A tryptophan, with its broad, flat indole ring, sits in a strand of the target, a DUF4279 domain-containing protein from Microbacteriaceae. The site around it also holds tyrosines, acidic residues and a cluster of arginines, and facing it is a 77-residue minibinder. All structures and binding outcomes here come from computation, and none has been measured.

Target sequence: MIQSGRASLTVVSTETDPALISEILGLVPTRVALRGSVRRSGRPLEHNVWTIDVEQSPNADADADETGTQALRDLVTGARPAIGKLSRLPDDCDAKIWWSADSDSTQGGFVLRAELAASIAELGVDVYATVYLEGGESTEAEQ

Starting binder: MKRYILIDTFPVEEGILEVKIFIYDENGNTLSQESARFPSSLLSKDTLREINLLGMEHPTDSAEELMEYIREFLASQ

The predicted pose of the binder on its target:
């Protein structure tokens, strides 16, 4: 079962200032990095990076979706001001959502509910999904 | 031009994980792929998240280039 999750909305660009991305989308990023800056990998970034990160909220959300996509739902809800505005970004911008989840089992299912899918479609952005398994790999080494 | 970069990790034998990189074009056709094996002791869950973040923030058509970023990141820890 999915136990925790994260979601991010990321815009990469070769030439567009992150401050302009914020202005166009009406959103405040949680993280920015400029092209040419050096990351821990030692290579300079080839793109400006603008990101909103969301972690799954512990237990405070009365509307919590327990079917595994809470972080994605929270991100999409917070990104509503950007509906209709991603297409206004300069052409060198590319946007994506990355949703990642931690499962306590070898099989971590989730439900993409239709209204969440509709909200994502209104934003006009692809979702990349990654599931990390905890301790479930292999002790069932059924071969 | 839109690219999809996916990084998968799976066990191949005891204490060894394989990291696979797939880069697809906008139609879902494979443009590039690469794989490498690492001791599982190098690939904590936090490290796997950082590796995937490299793929999210570095658009490229070269899985080999992205794998070199990963090797350099792992060596820097």
């Amino acid at each position: 079962m999915i136990q925790s999750g994260r979601a991010s909305l990321t815009v990469v660009s070769t030439e567009t200032d992150p401050a302009l991305i914020s202005e166009i989308l009406g959103l405040v990023p949680t993280r920015v990095a400029l092209r040419g800056s050096v990351r821990r990998s030692g290579r300079p970034l080839e793109h400006n990076v603008w990101t909103i990160d969301v972690e799954q909220s512990p237990n405070a959300d009365a509307d919590a979706d327990e079917t595994g996509t809470q972080a994605l739902r929270d991100l999409v809800t917070g990104a509503r001001p950007a509906i209709g505005k991603l297409s206004r970004l300069p052409d060198d911008c590319d946007a994506k959502i990355w949703w990642s989840a931690d499962s306590d089992s070898t099989q971590g299912g989730f439900v993409l509910r239709a209204e969440l899918a509709a909200s994502i479609a209104e934003l006009g952005v692809d979702v990349y999904a990654t599931v990390y398994l905890e301790g479930g790999e292999s002790t069932e080494a059924e071969q | 031009m839109k690219r999809y970069i996916l990084i998968d990790t799976f066990p191949v034998e005891e204490g060894i994980l394989e990291v696979k990189i797939f880069i697809y074009d906008e139609n879902g056709n494979t443009l590039s792929q690469e794989s490498a094996r690492f001791p599982s002791s190098l690939l904590s869950k936090d490290t796997l998240r950082e590796i995937n973040l490299l793929g999210m923030e570095h658009p490229t058509d070269s899985a080999e280039e992205l794998m070199e970023y990963i090797r350099e990141f792992l060596a820097s820890q």

In the starting model, the binder's first helix crosses the target's Trp98 and Tyr132, its first strand meets the target's Tyr128, and its second helix reaches the target's Arg43. Every edit is made in the binder. Each candidate is compared with the parent sequence, the best design up to that point, and replaces it only by doing better.

Q: L53F+E72H: good idea or bad idea for binding?

A: Bad idea; predicted binding drops. In the parent sequence, the binder's Leu53, in the first helix, rests against the target's Trp98, and its Glu72, in the second, forms a salt bridge with the target's Arg43. Phenylalanine adds bulk and histidine removes a negative charge. The candidate cannot be placed reliably on the target, so contacts cannot tell us which matters.

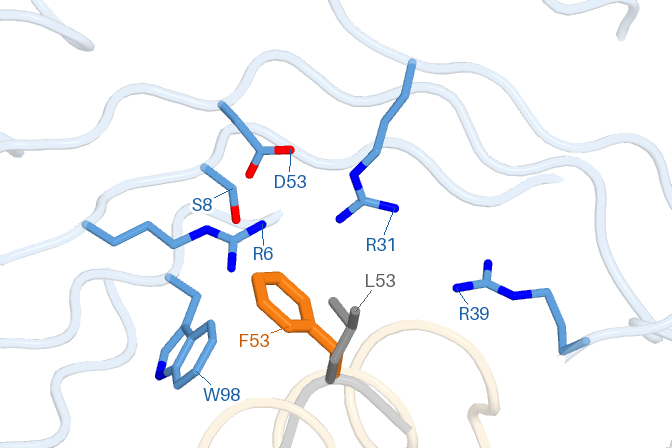
L53F near the target's Arg31, Arg39 and Trp98, with the old side chain gray, the new one orange and target residues blue. Throughout, dashed lines are the polar contacts of just the one model drawn; only those that persist from model to model count as bonds in the text.

Q: Is K2R+M56S positive, negative or null for affinity?

A: Strongly negative, by prediction. The binder's Lys2, in its opening loop, pairs with the target's Asp126. Its Met56, in the first helix, lies against the target's Trp98 and Tyr128 and makes a backbone hydrogen bond to Lys96. No trustworthy complex emerges. Arginine preserves the charge while serine discards most of a hydrophobic side chain, making M56S the likelier suspect.

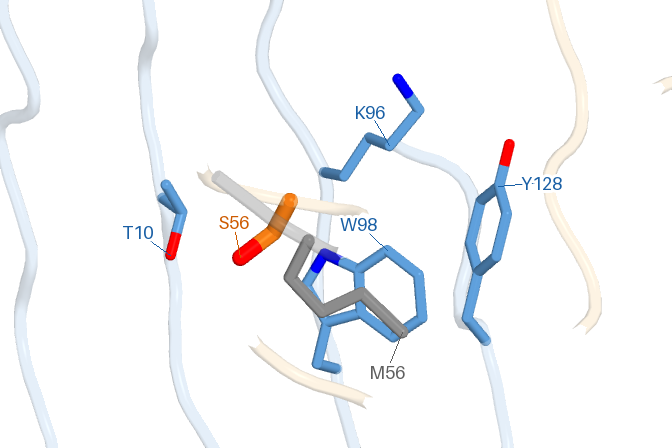
M56S beside the target's Lys96, Trp98 and Tyr128.

Q: On a budget that covers only improved binders, does N52D+H58Q qualify?

A: It qualifies; predicted binding goes up. In the first helix, the binder's Asp52 keeps asparagine's contact with the target's Trp98 and adds a hydrogen bond to Tyr132, as suits a carboxylate facing a hydroxyl. In the loop between the helices, His58 has no lasting contact, and Gln58 just grazes the target's Leu45. Either edit could be responsible, and both enter the parent sequence.

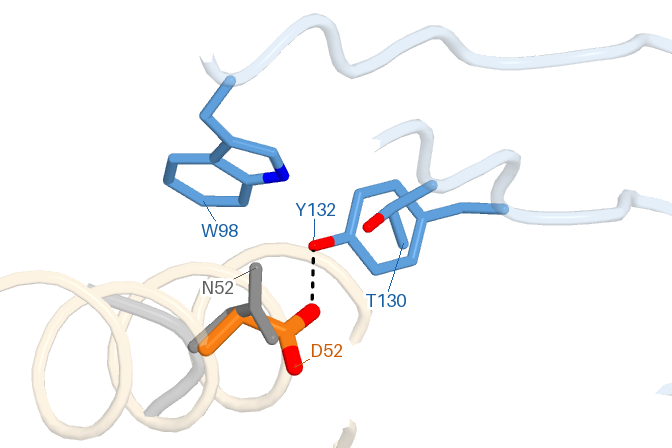
N52D with the target's Trp98, Thr130 and Tyr132.

Q: Is L53P+L54I a good idea or a bad one?

A: A very bad one; computed binding falls steeply. The binder loses the contact of Leu53 with the target's Trp98, and the faint one of Leu54 with the target's Ser41. Proline lacks the backbone hydrogen a helix needs, and isoleucine is less comfortable in helices than leucine, so the pair may unsettle the first helix.

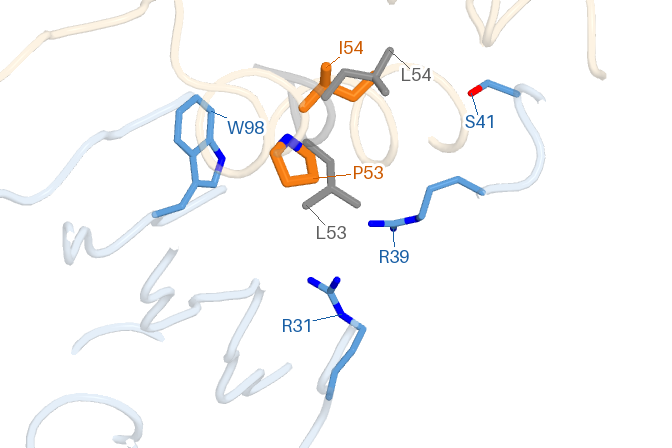
L53P+L54I near the target's Arg39, Ser41 and Trp98.

Q: How does L53A+F73Y rate for affinity: positive, negative or null?

A: Null, most likely, in the model. The binder's Ala53 still reaches the target's Trp98. In the second helix, Tyr73 settles against the target's Arg40, which phenylalanine only brushes. Leucine's bulk may be dispensable, or a loss and a gain may cancel. The parent sequence stays.

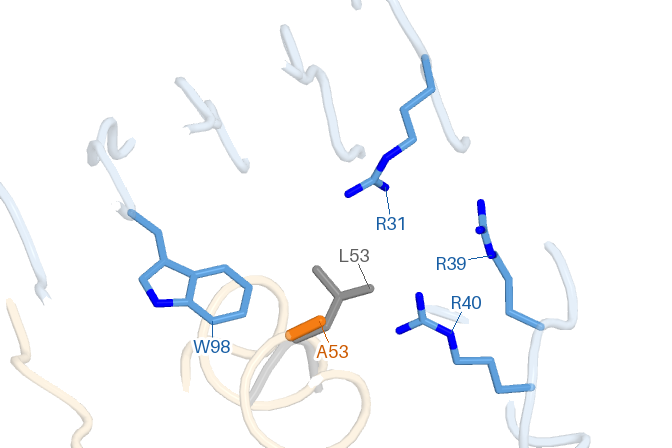
L53A near the target's Arg31, Arg39 and Trp98.

Q: I can only pay for variants that improve binding. Does K45Y+L53I qualify?

A: It doesn't; predicted binding goes down. The binder's Lys45, early in the first helix, forms a salt bridge with the target's Glu134 and leans on Tyr132. Tyrosine keeps the latter contact, touches the target's Gly136 and hydrogen-bonds to Asp102, but gives up the bridge. The binder's Ile53 still meets the target's Trp98. Losing a positive charge beside an acidic patch is a plausible cost, though isoleucine may contribute.

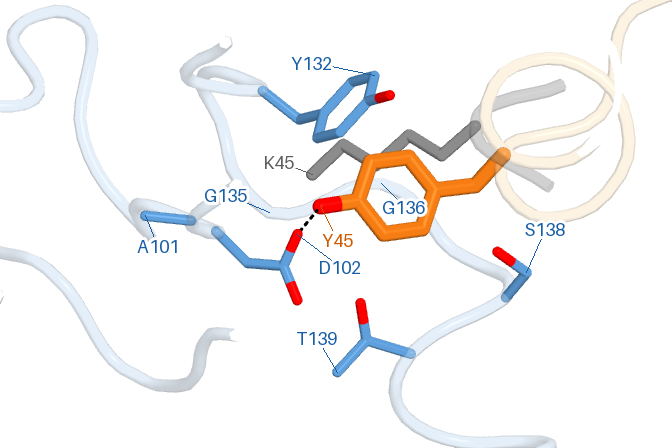
K45Y among the target's Asp102, Tyr132 and Gly136.

Q: E57D: good or bad for binding?

A: Bad; modelled binding drops. At the end of the first helix, the binder's Glu57 forms salt bridges with the target's Arg31 and Arg39. Aspartate keeps the bridge to Arg31 and the contact with the target's Val49, but loses Arg39. The charge is unchanged, so the shorter reach is the probable cause.

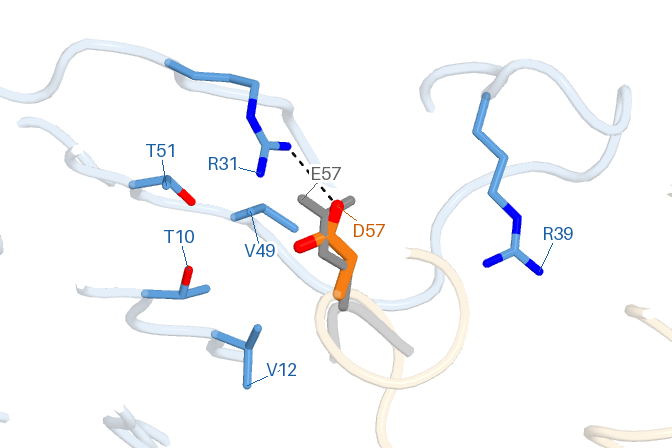
E57D with the target's Arg31, Arg39 and Val49.

Q: Would you rate E72D positive, negative or null?

A: Null, most likely; computed affinity hardly moves. The binder's Asp72 keeps glutamate's salt bridge with the target's Arg43 and also nestles against it. Here the same shortening costs no partner, perhaps because a flexible arginine can meet either acid. The parent sequence keeps Glu72.

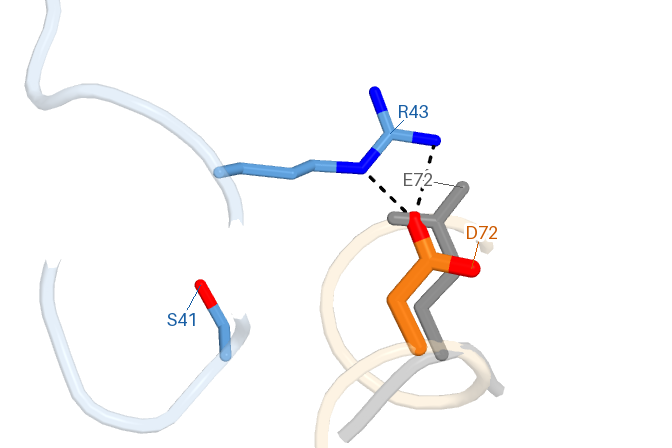
E72D near the target's Ser41 and Arg43.

Q: If only improved binders get funded, does K45Y+R49K qualify?

A: No; binding is predicted to go down. The binder's Tyr45 touches the target's Glu134, but lysine's salt bridge to it is gone. One helical turn along, Lys49 trades arginine's contacts with the target's Arg6 and Trp98 for a bridge to Asp102 and a contact with Tyr132. That looks helpful, yet the pair loses. Both candidates with K45Y fall short, which points toward Lys45 without isolating it.

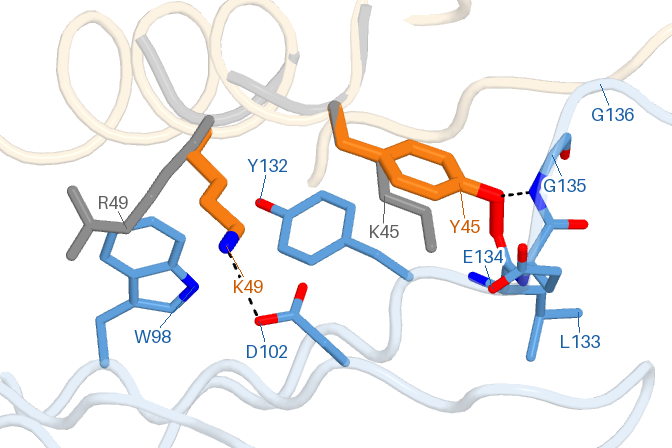
K45Y+R49K with the target's Asp102, Tyr132 and Glu134.

Q: Is L53Q a good idea or a bad idea?

A: Good idea; predicted affinity rises, and L53Q joins the parent sequence. Like leucine, the binder's Gln53 lies against the target's Trp98. The binder's Arg49 shifts from that ring to the target's Asp102 and Tyr132, but it does so in candidates that gain nothing too. The contacts leave the gain unexplained, although a polar tip may suit a spot near the target's arginines.

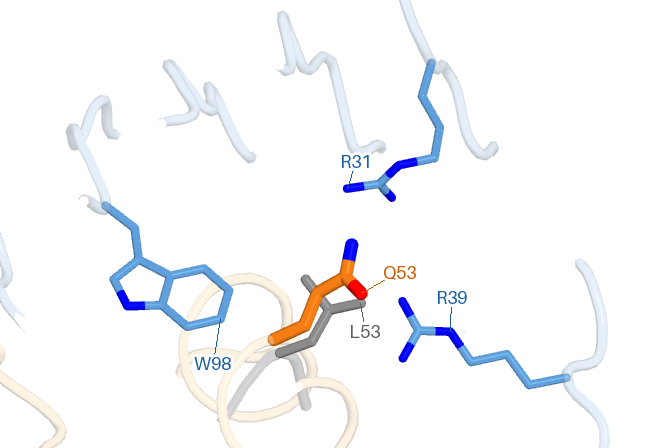
L53Q near the target's Arg31, Arg39 and Trp98.

Q: Positive, negative or null for affinity: Q58A?

A: Negative, the model suggests. The binder's Gln58 lightly touches the target's Leu45, Glu46 and His47, and alanine keeps none of this. The binder's neighboring Pro59 also slips from the target's Val12 toward Glu46. Even a light polar contact may help seat this loop.

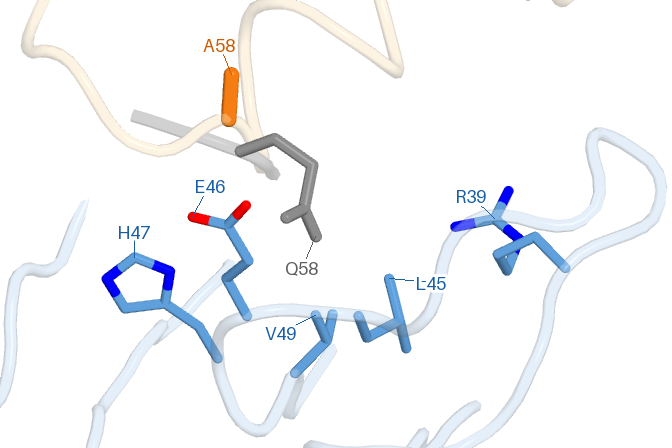
Q58A facing the target's Leu45, Glu46 and His47.

Q: Does M56L make the cut when only better binding will do?

A: It doesn't; computed binding goes down. The binder's Leu56 still touches the target's Lys96 and Trp98, and adds Thr10, but loses Tyr128 and the backbone hydrogen bond to Lys96. Hydrophobicity alone seems insufficient: methionine's long, unbranched chain probably fits this space better.

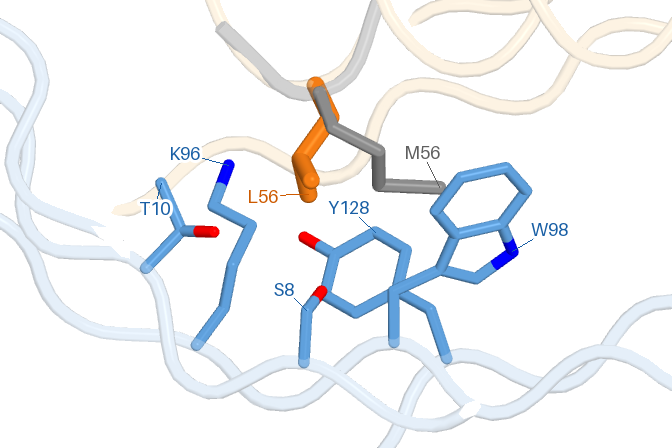
M56L among the target's Thr10, Lys96, Trp98 and Tyr128.

Q: What about R3K+D52S, good idea or bad?

A: Very bad; predicted binding drops sharply. Locally, little changes. The binder's Lys3, in the opening loop, keeps the backbone hydrogen bond to the target's Tyr128, and its Ser52 keeps aspartate's contacts with the target's Trp98 and Tyr132. However, the binder's Gln53 leaves the target's Trp98, and Met56 loses its backbone bond to the target's Lys96. The helix may sit less well, but these contacts do not fully explain so large a fall.

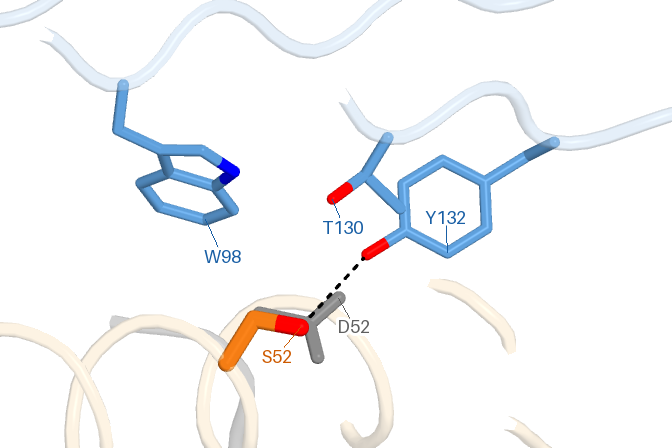
D52S with the target's Trp98, Thr130 and Tyr132.

Q: Rate M56S+Q58D for affinity: positive, negative or null?

A: Heavily negative, as modelled. The binder's Asp58 gains contacts, resting on the target's Leu45 and hydrogen-bonding to His47 and the backbone of Glu46. Its Ser56, though, only skims the target's Val12, Lys96 and Trp98, losing Tyr128 and the backbone bond. The gap left by methionine probably outweighs the new loop contacts.

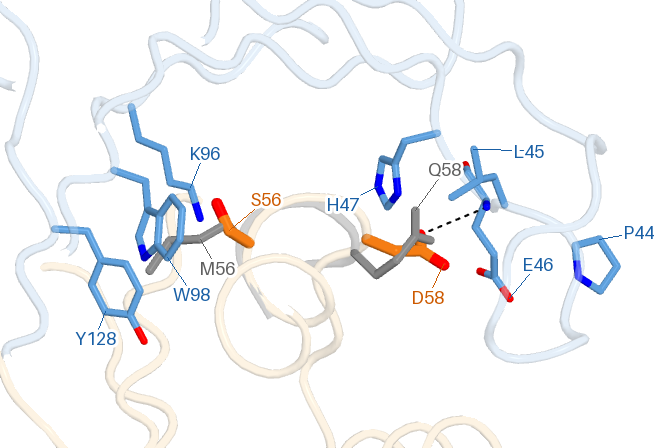
M56S+Q58D with the target's Glu46, His47, Trp98 and Tyr128.

Q: My budget is for gains in binding only. Does Y4L+G55Q qualify?

A: It doesn't; expected binding goes down. In the first strand, the binder's Tyr4 lies against the target's Tyr128, whereas leucine merely brushes Asp126. In the first helix, Gln55 adds a side chain yet only grazes the target's Lys96 and Tyr128. The binder's Asp52 gains a hydrogen bond to that tyrosine, while its Met56 loses the backbone bond. Either the missing ring or crowding at position 55 could be the cost.

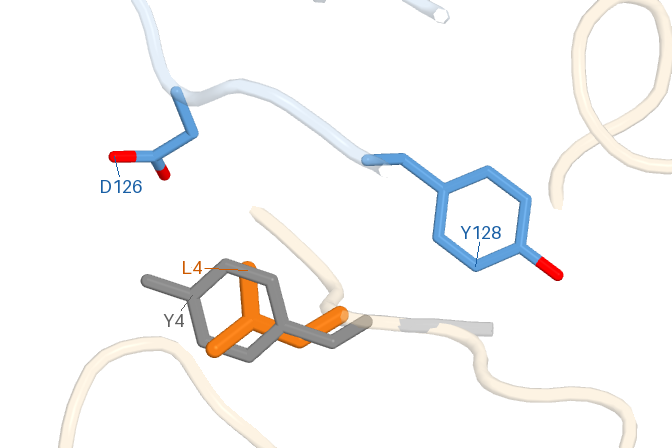
Y4L beside the target's Asp126 and Tyr128.

Q: Y69Q: good idea or bad idea for binding?

A: Good idea; computed affinity rises, and the parent sequence takes Y69Q. In the second helix, the binder's Gln69 keeps tyrosine's contact with the target's Arg43 and adds a hydrogen bond to Arg39, which the binder's Glu57 releases. The binder's Gln58 also settles against the target's Leu45 and bonds to the backbone of His47. A slimmer polar side chain may let this region fit more closely.

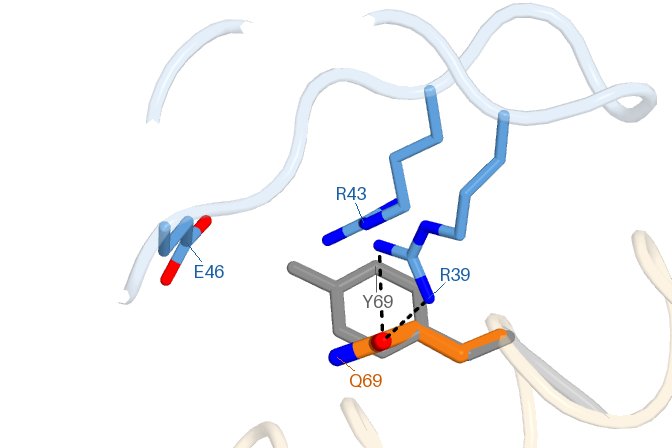
Y69Q among the target's Arg39, Arg43 and Glu46.

Q: Is Q58L positive, negative or null?

A: Negative for predicted affinity. The binder's Gln58 now hydrogen-bonds to the backbone of the target's Glu46 and His47. Leucine is similar in size but has no polar tip, and retains only a glancing touch on the target's His47. Together with the alanine result, this suggests the position needs hydrogen-bonding ability.

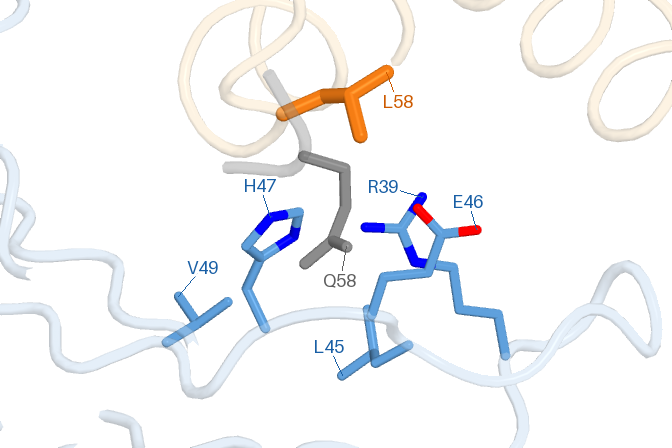
Q58L facing the target's Leu45, Glu46 and His47.

Q: With money only for improved binders, does R3S+M56S qualify?

A: Far from it; modelled binding plunges. The binder's Ser3 loses the backbone hydrogen bond to the target's Tyr128. Its Ser56 loses the target's Lys96, Trp98 and Tyr128, making just faint contact with Thr10 and Val12. M56S now accompanies a large loss with three different partner edits, making it the probable common cause.

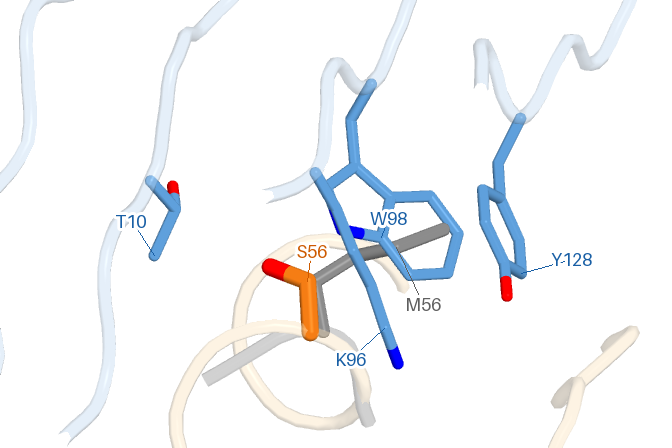
M56S with the target's Thr10, Lys96, Trp98 and Tyr128.

Q: R3K+F73L: good or bad for binding?

A: Good; predicted affinity rises, and both edits are kept. The binder's Phe73 only brushes the target's Ser41, while Leu73 lies against Arg40, whose long stem offers nonpolar surface. That arginine also gains a salt bridge from the binder's Glu50 and a hydrogen bond from its Ser76. The binder's Lys3 loses the backbone bond to the target's Tyr128. The contacts point to F73L, though neither edit is tested alone. Since R3K is tolerated here, D52S looks the likelier cause of the earlier drop.

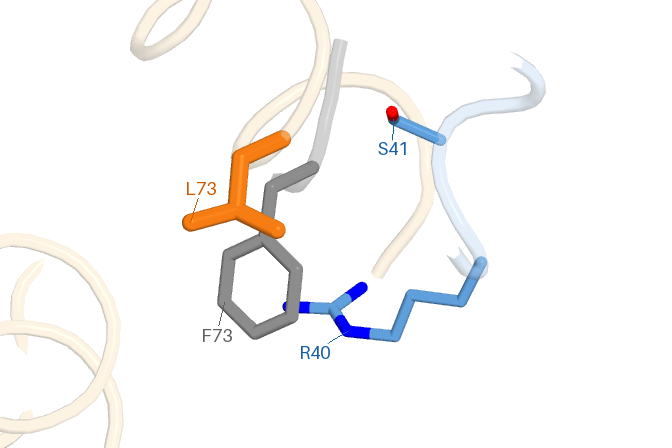
F73L beside the target's Arg40 and Ser41.

That candidate is the best overall. It carries R3K+N52D+L53Q+H58Q+Y69Q+F73L and is predicted to bind far better than the starting design, with a confidently modelled interface.

Final binder: MKKYILIDTFPVEEGILEVKIFIYDENGNTLSQESARFPSSLLSKDTLREIDQLGMEQPTDSAEELMEQIRELLASQ

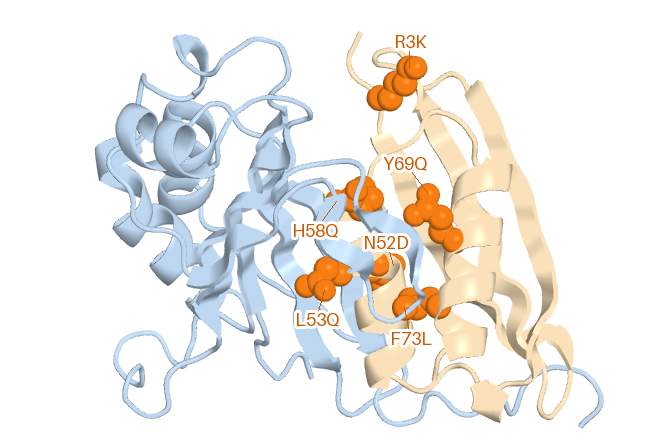
The final complex, with the target pale blue, the binder pale orange and side chains that differ from the start as orange spheres.

The predictions favor a binder whose first helix covers the target's Trp98 and neighboring tyrosines. Binder position 56 has the clearest requirement: methionine, spanning the target's Lys96, Trp98 and Tyr128. Glutamine is favored at binder position 53, against the target's Trp98, and, on evidence from paired edits, aspartate at 52, bonded to the target's Tyr132. Paired edits also suggest keeping the binder's Tyr4 against the target's Tyr128, and its Lys45 by the target's Asp102 and Glu134.

Toward the target's arginines, the predictions favor a full-length glutamate at binder position 57, glutamine at 69, either acid at 72, and probably leucine at 73. Binder position 58 does well with glutamine, which can hydrogen-bond to the backbone of the target's Glu46 and His47.

They argue against shrinking or branching the binder's Met56, shortening its Glu57 or making position 58 nonpolar. Proline at binder position 53 and serine at 52 also look best avoided, though each appears only alongside another edit.